A binder for this NUDIX domain-containing protein faces a mixed chemical problem. The site offers the edge of a β-strand, whose backbone can take hydrogen bonds, next to nonpolar side chains and loops that carry polar and charged groups. Covering such a surface means displacing water and making up for the interactions that water provided.

The target sequence: MSNTVTISGDATAIPHSRTVIAVVVEWRGKLALFKRSQRLDHDQGLWHCITGFMEEGASPNQQAAQELQEETGLRTEDLLGFRQGQNVVVIDSQQLPWMIHTFVAISSTRRMTIDWEHDAYRWTSVGRIKRFANRVSWLDSVLSATGYVSDNASPPQLR

The starting design, a minibinder of 63 residues: QIVLKVPYVLEEFAEVFKAQVKKGNKKVAKQMIDARNKYDNTSDEKKKDKYMLQMVELILKNQ

In silico complex, binder last:
């Protein structure tokens, strides 16, 4: 099983760039984790944040807001804040690079309406993320890029 | 999985470039200068992403 960056569904059926968005959802200092649907072709049942491919004609900010609404039901009026984190590059198992635009959405409500791409969601503290052992391999990097987790290791080597 | 924040990509790109110059790989060094210039000189977000990924590909091919 390949842990490909932010792909929901069959990537071979849809042409796409290797640029994606990732949104961390916060409510009152807790983070939402979303369990990827068992119907997906990869990373089934793994916990992650909200993700989506960049589409033509949208900025990263616009794409992130659109994916958030589609996958959680949260609209702009439901948010107390919406900010960009650091961009990161992820190298997949085929040695291909992916650009990740990271975001934080600060929700005014804990209630969300998840779509077909997820089976469940949980609100958890940052310190309890490690208890979700079945989480997507690059989730922690998104948490670091958005300021929820400190970098306490040397930069990884590319070689 | 390797995950890099963008400033770290730029640092690694500079290190790989220096290595190519030291080895006398003029063609690769020119490819890397051209890629960096495209990245530095665009304000369009989609093009900037594209050029960053091209820089990473050059790192991976030449390390």
């Amino acid at each position: 099983m390949s842990n490909t960056v932010t792909i929901s569904g069959d990537a071979t059926a849809i042409p796409h760039s290797r640029t994606v968005i990732a949104v961390v959802v916060e409510w009152r200092g807790k983070l939402a984790l979303f369990k990827r649907s068992q119907r997906l072709d990869h990373d089934q049942g793994l916990w992650h944040c909200i993700t989506g491919f960049m589409e033509e004609g949208a900025s990263p900010n616009q794409q992130a807001a659109q994916e958030l609404q589609e996958e959680t039901g949260l609209r702009t009026e439901d948010l107390l804040g919406f900010r960009q984190g650091q961009n990161v590059v992820v190298i997949d198992s085929q040695q291909l690079p992916w650009m990740i635009h990271t975001f934080v959405a600060i929700s005014s409500t804990r209630r969300m309406t998840i779509d077909w791409e997820h089976d469940a969601y949980r609100w958890t503290s940052v310190g309890r993320i490690k208890r979700f052992a079945n989480r997507v391999s690059w989730l922690d990097s998104v948490l670091s890029a958005t300021g929820y987790v400190s970098d306490n290791a040397s930069p990884p080597q590319l070689r | 999985q390797i995950v890099l924040k963008v400033p770290y990509v730029l640092e690694e790109f500079a290190e790989v470039f220096k290595a190519q110059v030291k080895k006398g790989n003029k063609k690769v060094a020119k490819q890397m200068i051209d890629a960096r210039n495209k990245y530095d000189n665009t304000s369009d977000e989609k093009k900037k992403d594209k050029y960053m990924l091209q820089m990473v590909e050059l790192i991976l091919k030449n390390q």

All structures and binding changes here are computed by a model, and none is measured in the lab.

At the start, the binder's first strand pairs with the target's strand at Val89 and Ile91. The binder's first helix adds contacts nearby, and its third helix runs across the target from Pro60, past Met99 and Pro97, to Leu158 in the C-terminal tail. Each design edits the incumbent, the best binder so far.

## Val3→Thr/Leu53→Met

With Val3→Thr/Leu53→Met, computed binding holds about level. On the binder's strand, Thr3 keeps valine's contacts with target Val90 and Ser141, loses Val88, and adds a hydrogen bond to Ser141. On the third helix, Met53 still lies against target Pro97, Trp98 and Met99, but gives up leucine's contacts with Arg18 and Val89. Both swaps roughly preserve size, which may make them tolerable, though their effects could also cancel. Neither is kept.

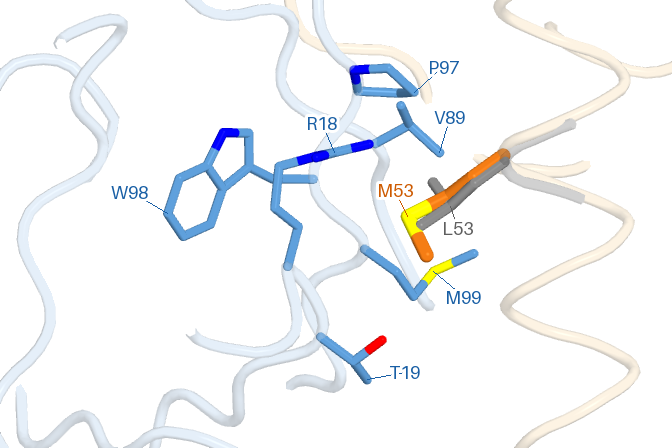
Leu53→Met near target Pro97, Trp98 and Met99, with the old side chain in gray, the new one in orange and target residues in blue. Here and below, any dashes link polar atoms that lie close in one sampled model; only those that persist from model to model count as bonds in the text.

## Glu45→Arg

Glu45→Arg is predicted to diminish binding and is dropped. Glu45, on the binder's third helix, rests against target Pro60. Arginine is longer and reverses the charge, either of which might suit this spot poorly, but the model cannot place the variant reliably, so the cause stays open.

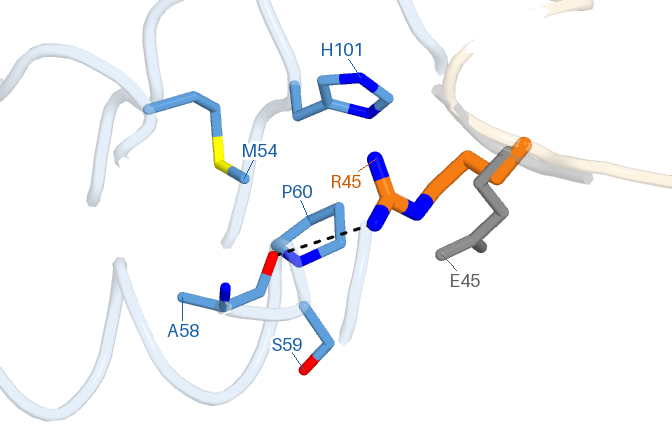
Glu45→Arg beside target Pro60, with Met54 and His101 also drawn.

## Lys5→Ile

Lys5→Ile leaves predicted binding essentially unchanged, and the incumbent stays. The lysine, on the binder's strand, hydrogen-bonds to target Gln86 and Ser144, touches Val88 and forms a salt bridge with Asp151. Isoleucine merely leans on Gln86, and binder Gln63 also loses its hydrogen bond to the backbone of target Leu158. The lysine's polar links apparently bring little net benefit, perhaps because water serves those groups about as well.

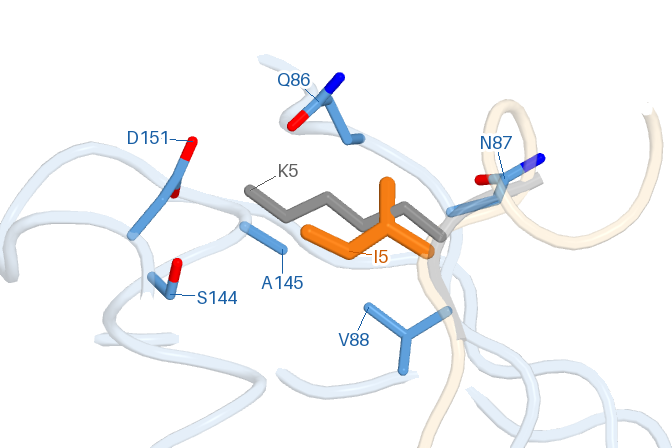
Lys5→Ile among target Gln86, Val88, Ser144 and Asp151.

## Asp49→Glu

Asp49→Glu sends computed binding sharply down. In the incumbent, this third-helix aspartate sits against target Met99 and His101 and hydrogen-bonds to the histidine. The variant has no dependable bound structure. Since the charge is the same, the likely problem is reach: an extra methylene could push the carboxylate past its partner. Asp49 stays.

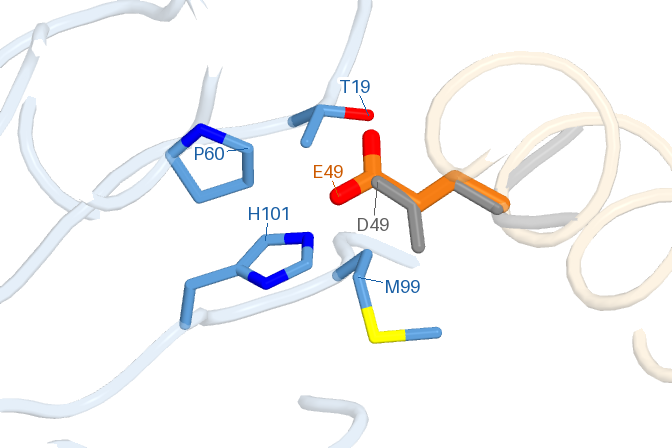
Asp49→Glu, overlaid on the incumbent's pose, near target Met99 and His101.

## Val3→Tyr

Val3→Tyr is predicted to diminish binding greatly, so it is discarded. The binder's valine nestles among target Val88, Val90 and Ser141, right where the strands pair. With tyrosine, the model no longer settles on a complex. A large ring plausibly cannot fit here without prying the backbones apart.

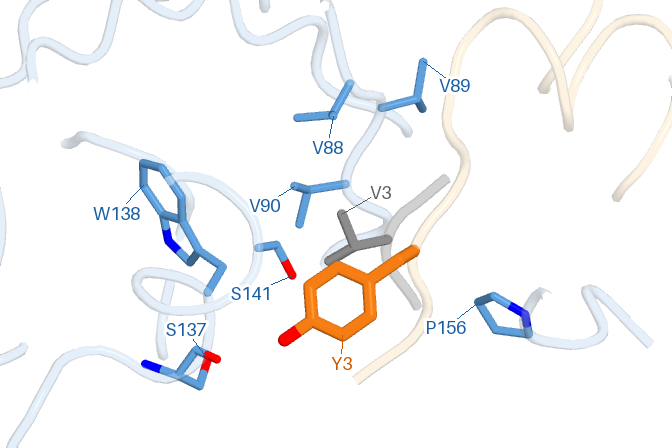
Val3→Tyr, superimposed on the incumbent's pose, with target Val88, Val90, Trp138 and Ser141.

## Val56→Phe

For Val56→Phe, computed binding goes far down, and valine is retained. Val56 faces target Val89 and Pro97 from the binder's third helix. The variant's placement is uncertain, but phenylalanine is also nonpolar, which points to size. Its ring may hold the helix away from the target's sheet.

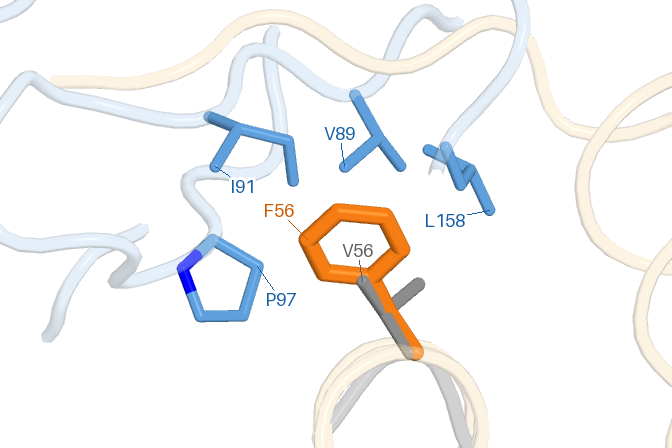
Val56→Phe, set onto the incumbent's pose, near target Val89, Ile91 and Pro97.

## Met52→Ala

Met52→Ala makes little difference to predicted binding and is not carried forward. The methionine, also on the third helix, lies against target Met99, which alanine only grazes. This contact seems dispensable, a reminder that a residue can sit in an interface without doing much to hold it together.

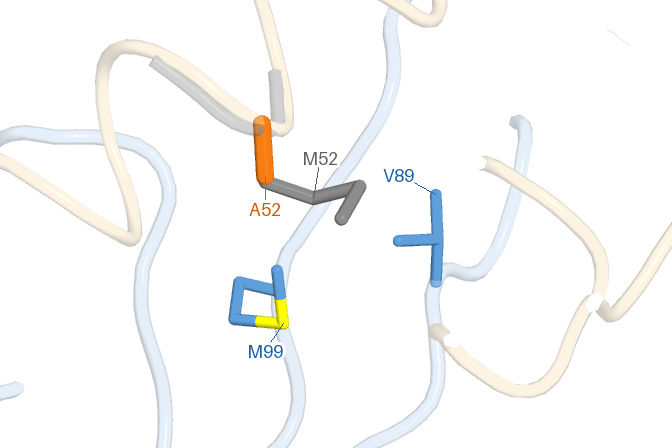
Met52→Ala opposite target Val89 and Met99.

## Val56→Ala

Val56→Ala is predicted to diminish binding severely, leaving the incumbent in place. No trustworthy complex emerges, but trimming valine's methyl groups would be expected to leave a gap over target Val89 and Pro97. Taken with the phenylalanine result, this suggests a space that needs filling and has little room to spare.

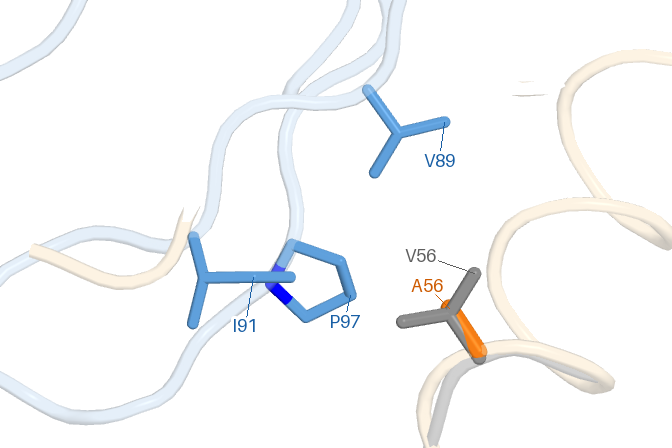
Val56→Ala, overlaid on the incumbent's pose, with target Val89, Ile91 and Pro97.

## Val6→Gln

After Val6→Gln, computed binding goes down steeply, and the edit is rejected. Val6, at the start of the binder's first helix, touches target Asn87 and Met99. The model is unsure where the glutamine variant sits. A longer, polar side chain may be hard to accommodate, since an amide shielded from water needs replacement hydrogen bonds.

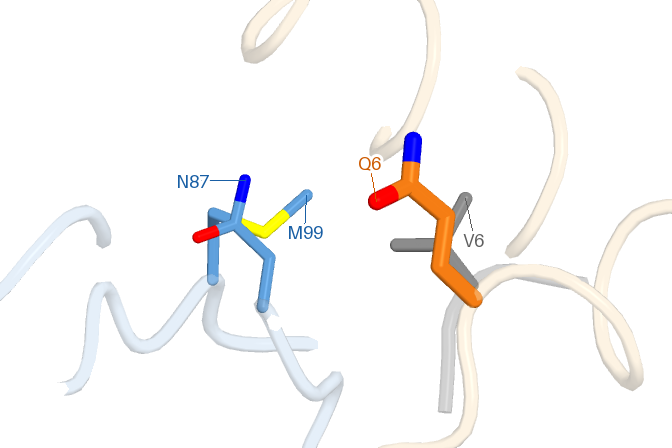
Val6→Gln, placed on the incumbent's pose, beside target Asn87 and Met99.

## Leu53→Glu

Leu53→Glu is predicted to diminish binding by a wide margin and is set aside. The binder's leucine covers a broad patch formed by target Arg18, Val89, Pro97, Trp98 and Met99, while glutamate yields no convincing arrangement. The arginine might look like a partner for an acid, but the patch is mostly nonpolar, and stripping water from a carboxylate probably costs too much.

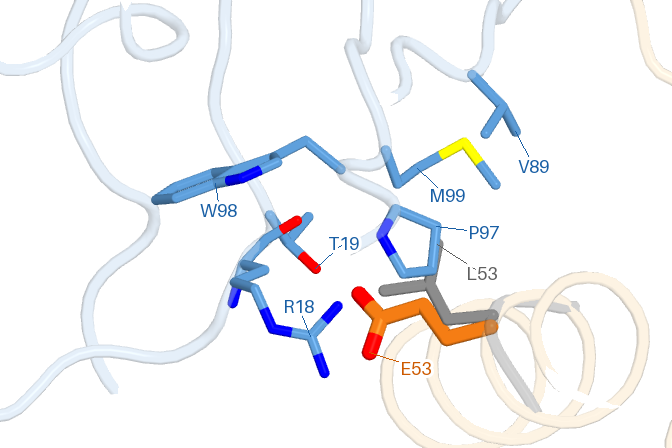
Leu53→Glu, superimposed on the incumbent's pose, among target Arg18, Pro97, Trp98 and Met99.

## Tyr8→Gln

Tyr8→Gln is predicted to boost binding, and this design becomes the incumbent. Tyrosine, on the binder's first helix, rests on Pro155 in the target's tail, whereas glutamine makes no consistent contact with the target here. The contacts do not explain the gain.

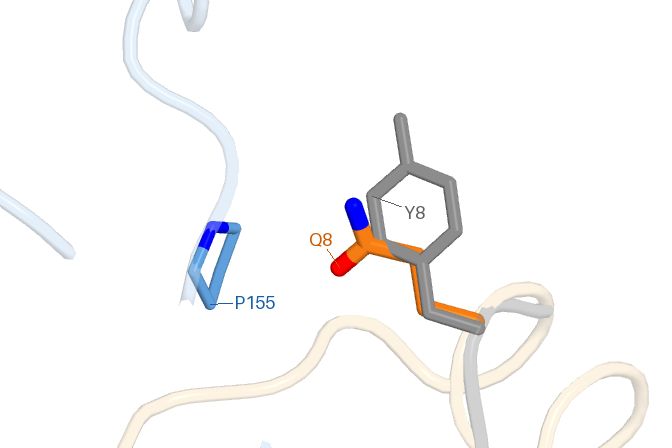
Tyr8→Gln near target Pro155.

## Glu12→His/Leu53→Gln

With Glu12→His/Leu53→Gln added to the Gln8 incumbent, computed binding goes down, so neither edit survives. On the first helix, Glu12 only brushes target Gln157 and Leu158, while histidine settles against Leu158. Gln53 hydrogen-bonds to the target backbone at Ser17, Arg18 and Pro97, but retains leucine's packing only at Pro97. Elsewhere, binder Gln8 meets target Pro155 and binder Val3 loses target Val88.

The new hydrogen bonds may fail to repay the lost nonpolar contact, consistent with Leu53→Glu, though the histidine could share the blame.

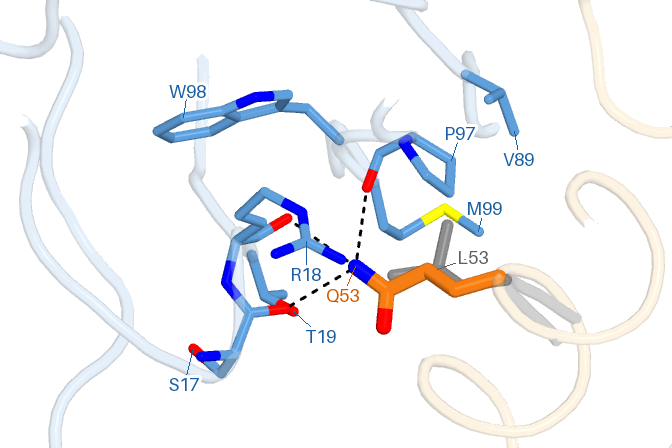
Leu53→Gln with target Ser17, Arg18, Pro97, Trp98 and Met99.

## Val3→Ile

Val3→Ile takes computed binding down and is not kept. Isoleucine still touches target Val90 and Ser141 but trades Val88 for Trp138. Farther off, binder Leu53 loses target Val89, and binder Leu60 and Gln63 lose target Leu158. Even one added carbon may shift the binder's seating, which fits the larger loss with tyrosine and the apparent tolerance of valine-sized threonine.

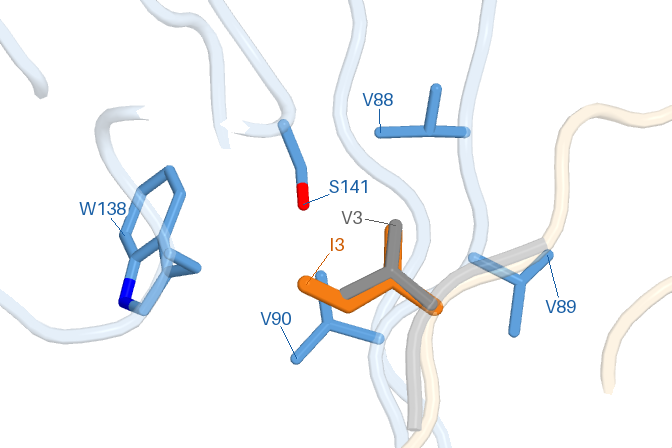
Val3→Ile among target Val88, Val90, Trp138 and Ser141.

## Leu60→Asp

Leu60→Asp is predicted to diminish binding strongly, and leucine stays. Near the end of the third helix, the incumbent's Leu60 lies against target Ile91 and Leu158. The aspartate variant cannot be positioned with confidence. A short, charged side chain is presumably a poor match for these hydrocarbon neighbors.

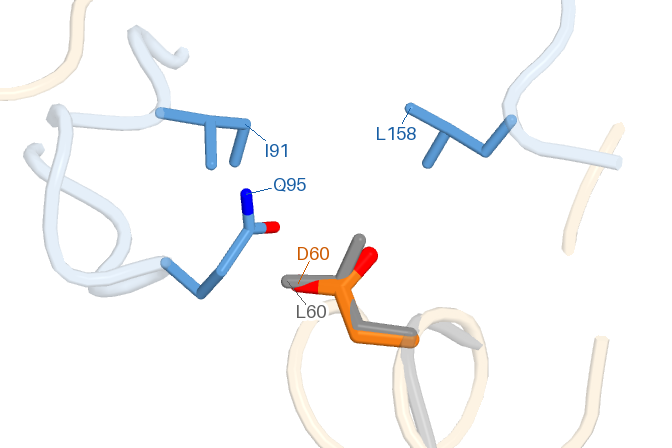
Leu60→Asp, set onto the incumbent's pose, near target Ile91, Gln95 and Leu158.

## Gln1→Glu

With Gln1→Glu, computed binding hardly moves, and the incumbent stands. At the binder's N-terminus, either residue touches target Val90 and hydrogen-bonds to Ser137, so the similar shape seems to serve with or without a charge. Binder Leu53 and Leu60 lose contact with target Val89 and Leu158, respectively, at no evident cost. Those losses also accompany Val3→Ile, so alone they are unlikely to explain that result.

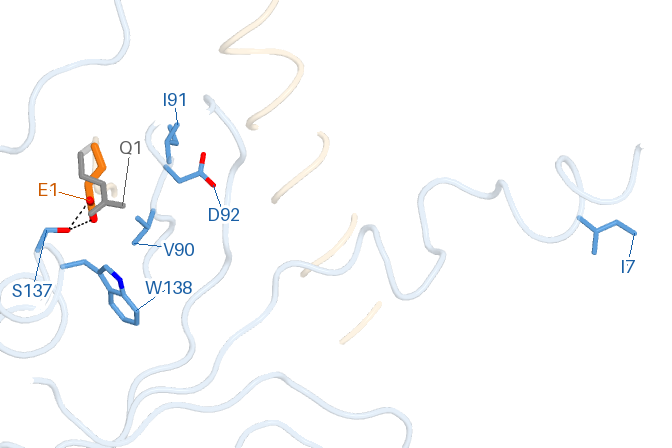
Gln1→Glu beside target Val90, Ser137 and Trp138.

## Lys5→Pro/Leu53→Phe

Together, Lys5→Pro/Leu53→Phe are predicted to boost binding, and both join Gln8 in the incumbent. Proline keeps contact with target Gln86 while giving up lysine's hydrogen bonds and salt bridge. Phenylalanine covers target Pro97, Trp98 and Met99, without leucine's contacts to Arg18 and Val89. Binder Val6 gains target Met99 and binder Pro7 gains target Gln86, while binder Val3 loses target Val88 and binder Val56 loses target Val89 and Pro97.

Proline may stiffen the junction between strand and helix, and an aromatic ring may suit the broad nonpolar patch. Neither edit is tested alone, so the credit belongs to the pair.

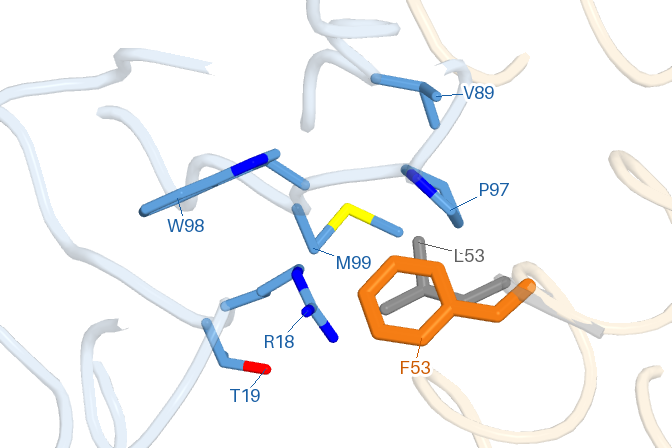
Leu53→Phe with target Arg18, Pro97, Trp98 and Met99.

## Glu45→Ile

With Glu45→Ile, computed binding goes up, and the edit is kept. Isoleucine rests on target Pro60 as glutamate does, and binder Val56 regains target Pro97. A branched hydrocarbon is probably a better partner for the proline ring than a charged side chain, a reading that also fits arginine's poor showing here.

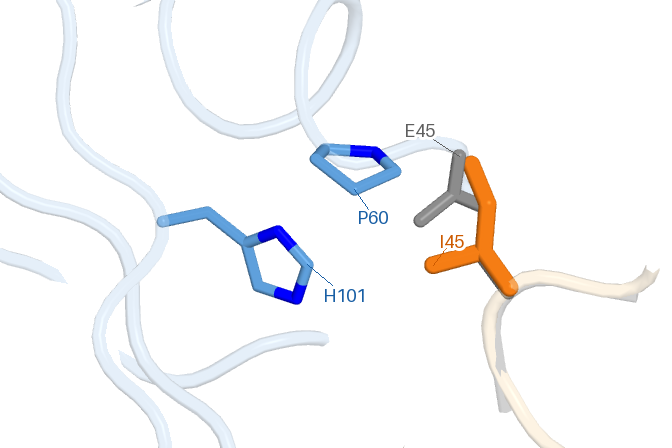
Glu45→Ile near target Pro60 and His101.

## What the target wants

The best design carries Lys5→Pro/Tyr8→Gln/Glu45→Ile/Leu53→Phe. Its computed binding is far above that of the start, and its interface is modelled with confidence.

The final sequence: QIVLPVPQVLEEFAEVFKAQVKKGNKKVAKQMIDARNKYDNTSDIKKKDKYMFQMVELILKNQ

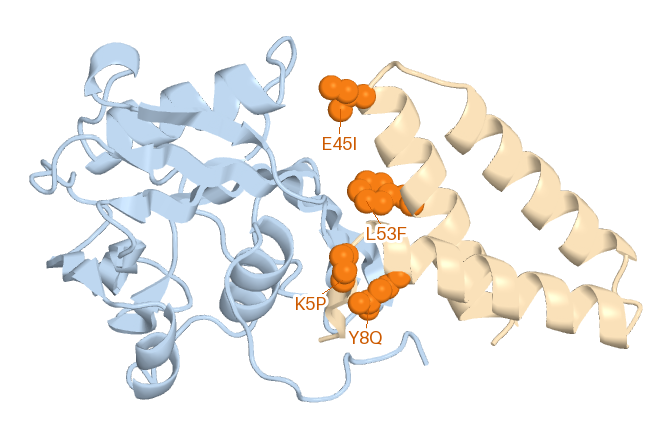
The whole final complex, with the target in pale blue, the binder in pale orange and the side chains that differ from the start as orange spheres.

The predictions favor a paired strand flanked by closely fitted nonpolar side chains. Binder Ile2, Leu4 and Val6 make backbone hydrogen bonds with target Ile91, Val89 and Asn87, respectively. Along this stretch of the binder, keep compact valines at positions 3 and 6, avoiding extra bulk at 3 and a long polar side chain at 6.

On the binder's third helix, the model prefers isoleucine at 45 against target Pro60, the short aspartate at 49 for target His101, and valine at 56 over both a larger and a smaller replacement. Position 53 does best with a large nonpolar group over target Pro97, Trp98 and Met99, with Phe53 alongside Pro5 the best combination tried. Avoid acids at 53 and 60, and arginine at 45.

Binder positions 1, 5 and 52 look more forgiving, and glutamine is favored over tyrosine at 8 for reasons that remain unclear. Apart from Asp49, side-chain hydrogen bonds and salt bridges are a poor guide to predicted binding in these designs, which seems to depend more on putting a nonpolar group of suitable size on each nonpolar patch.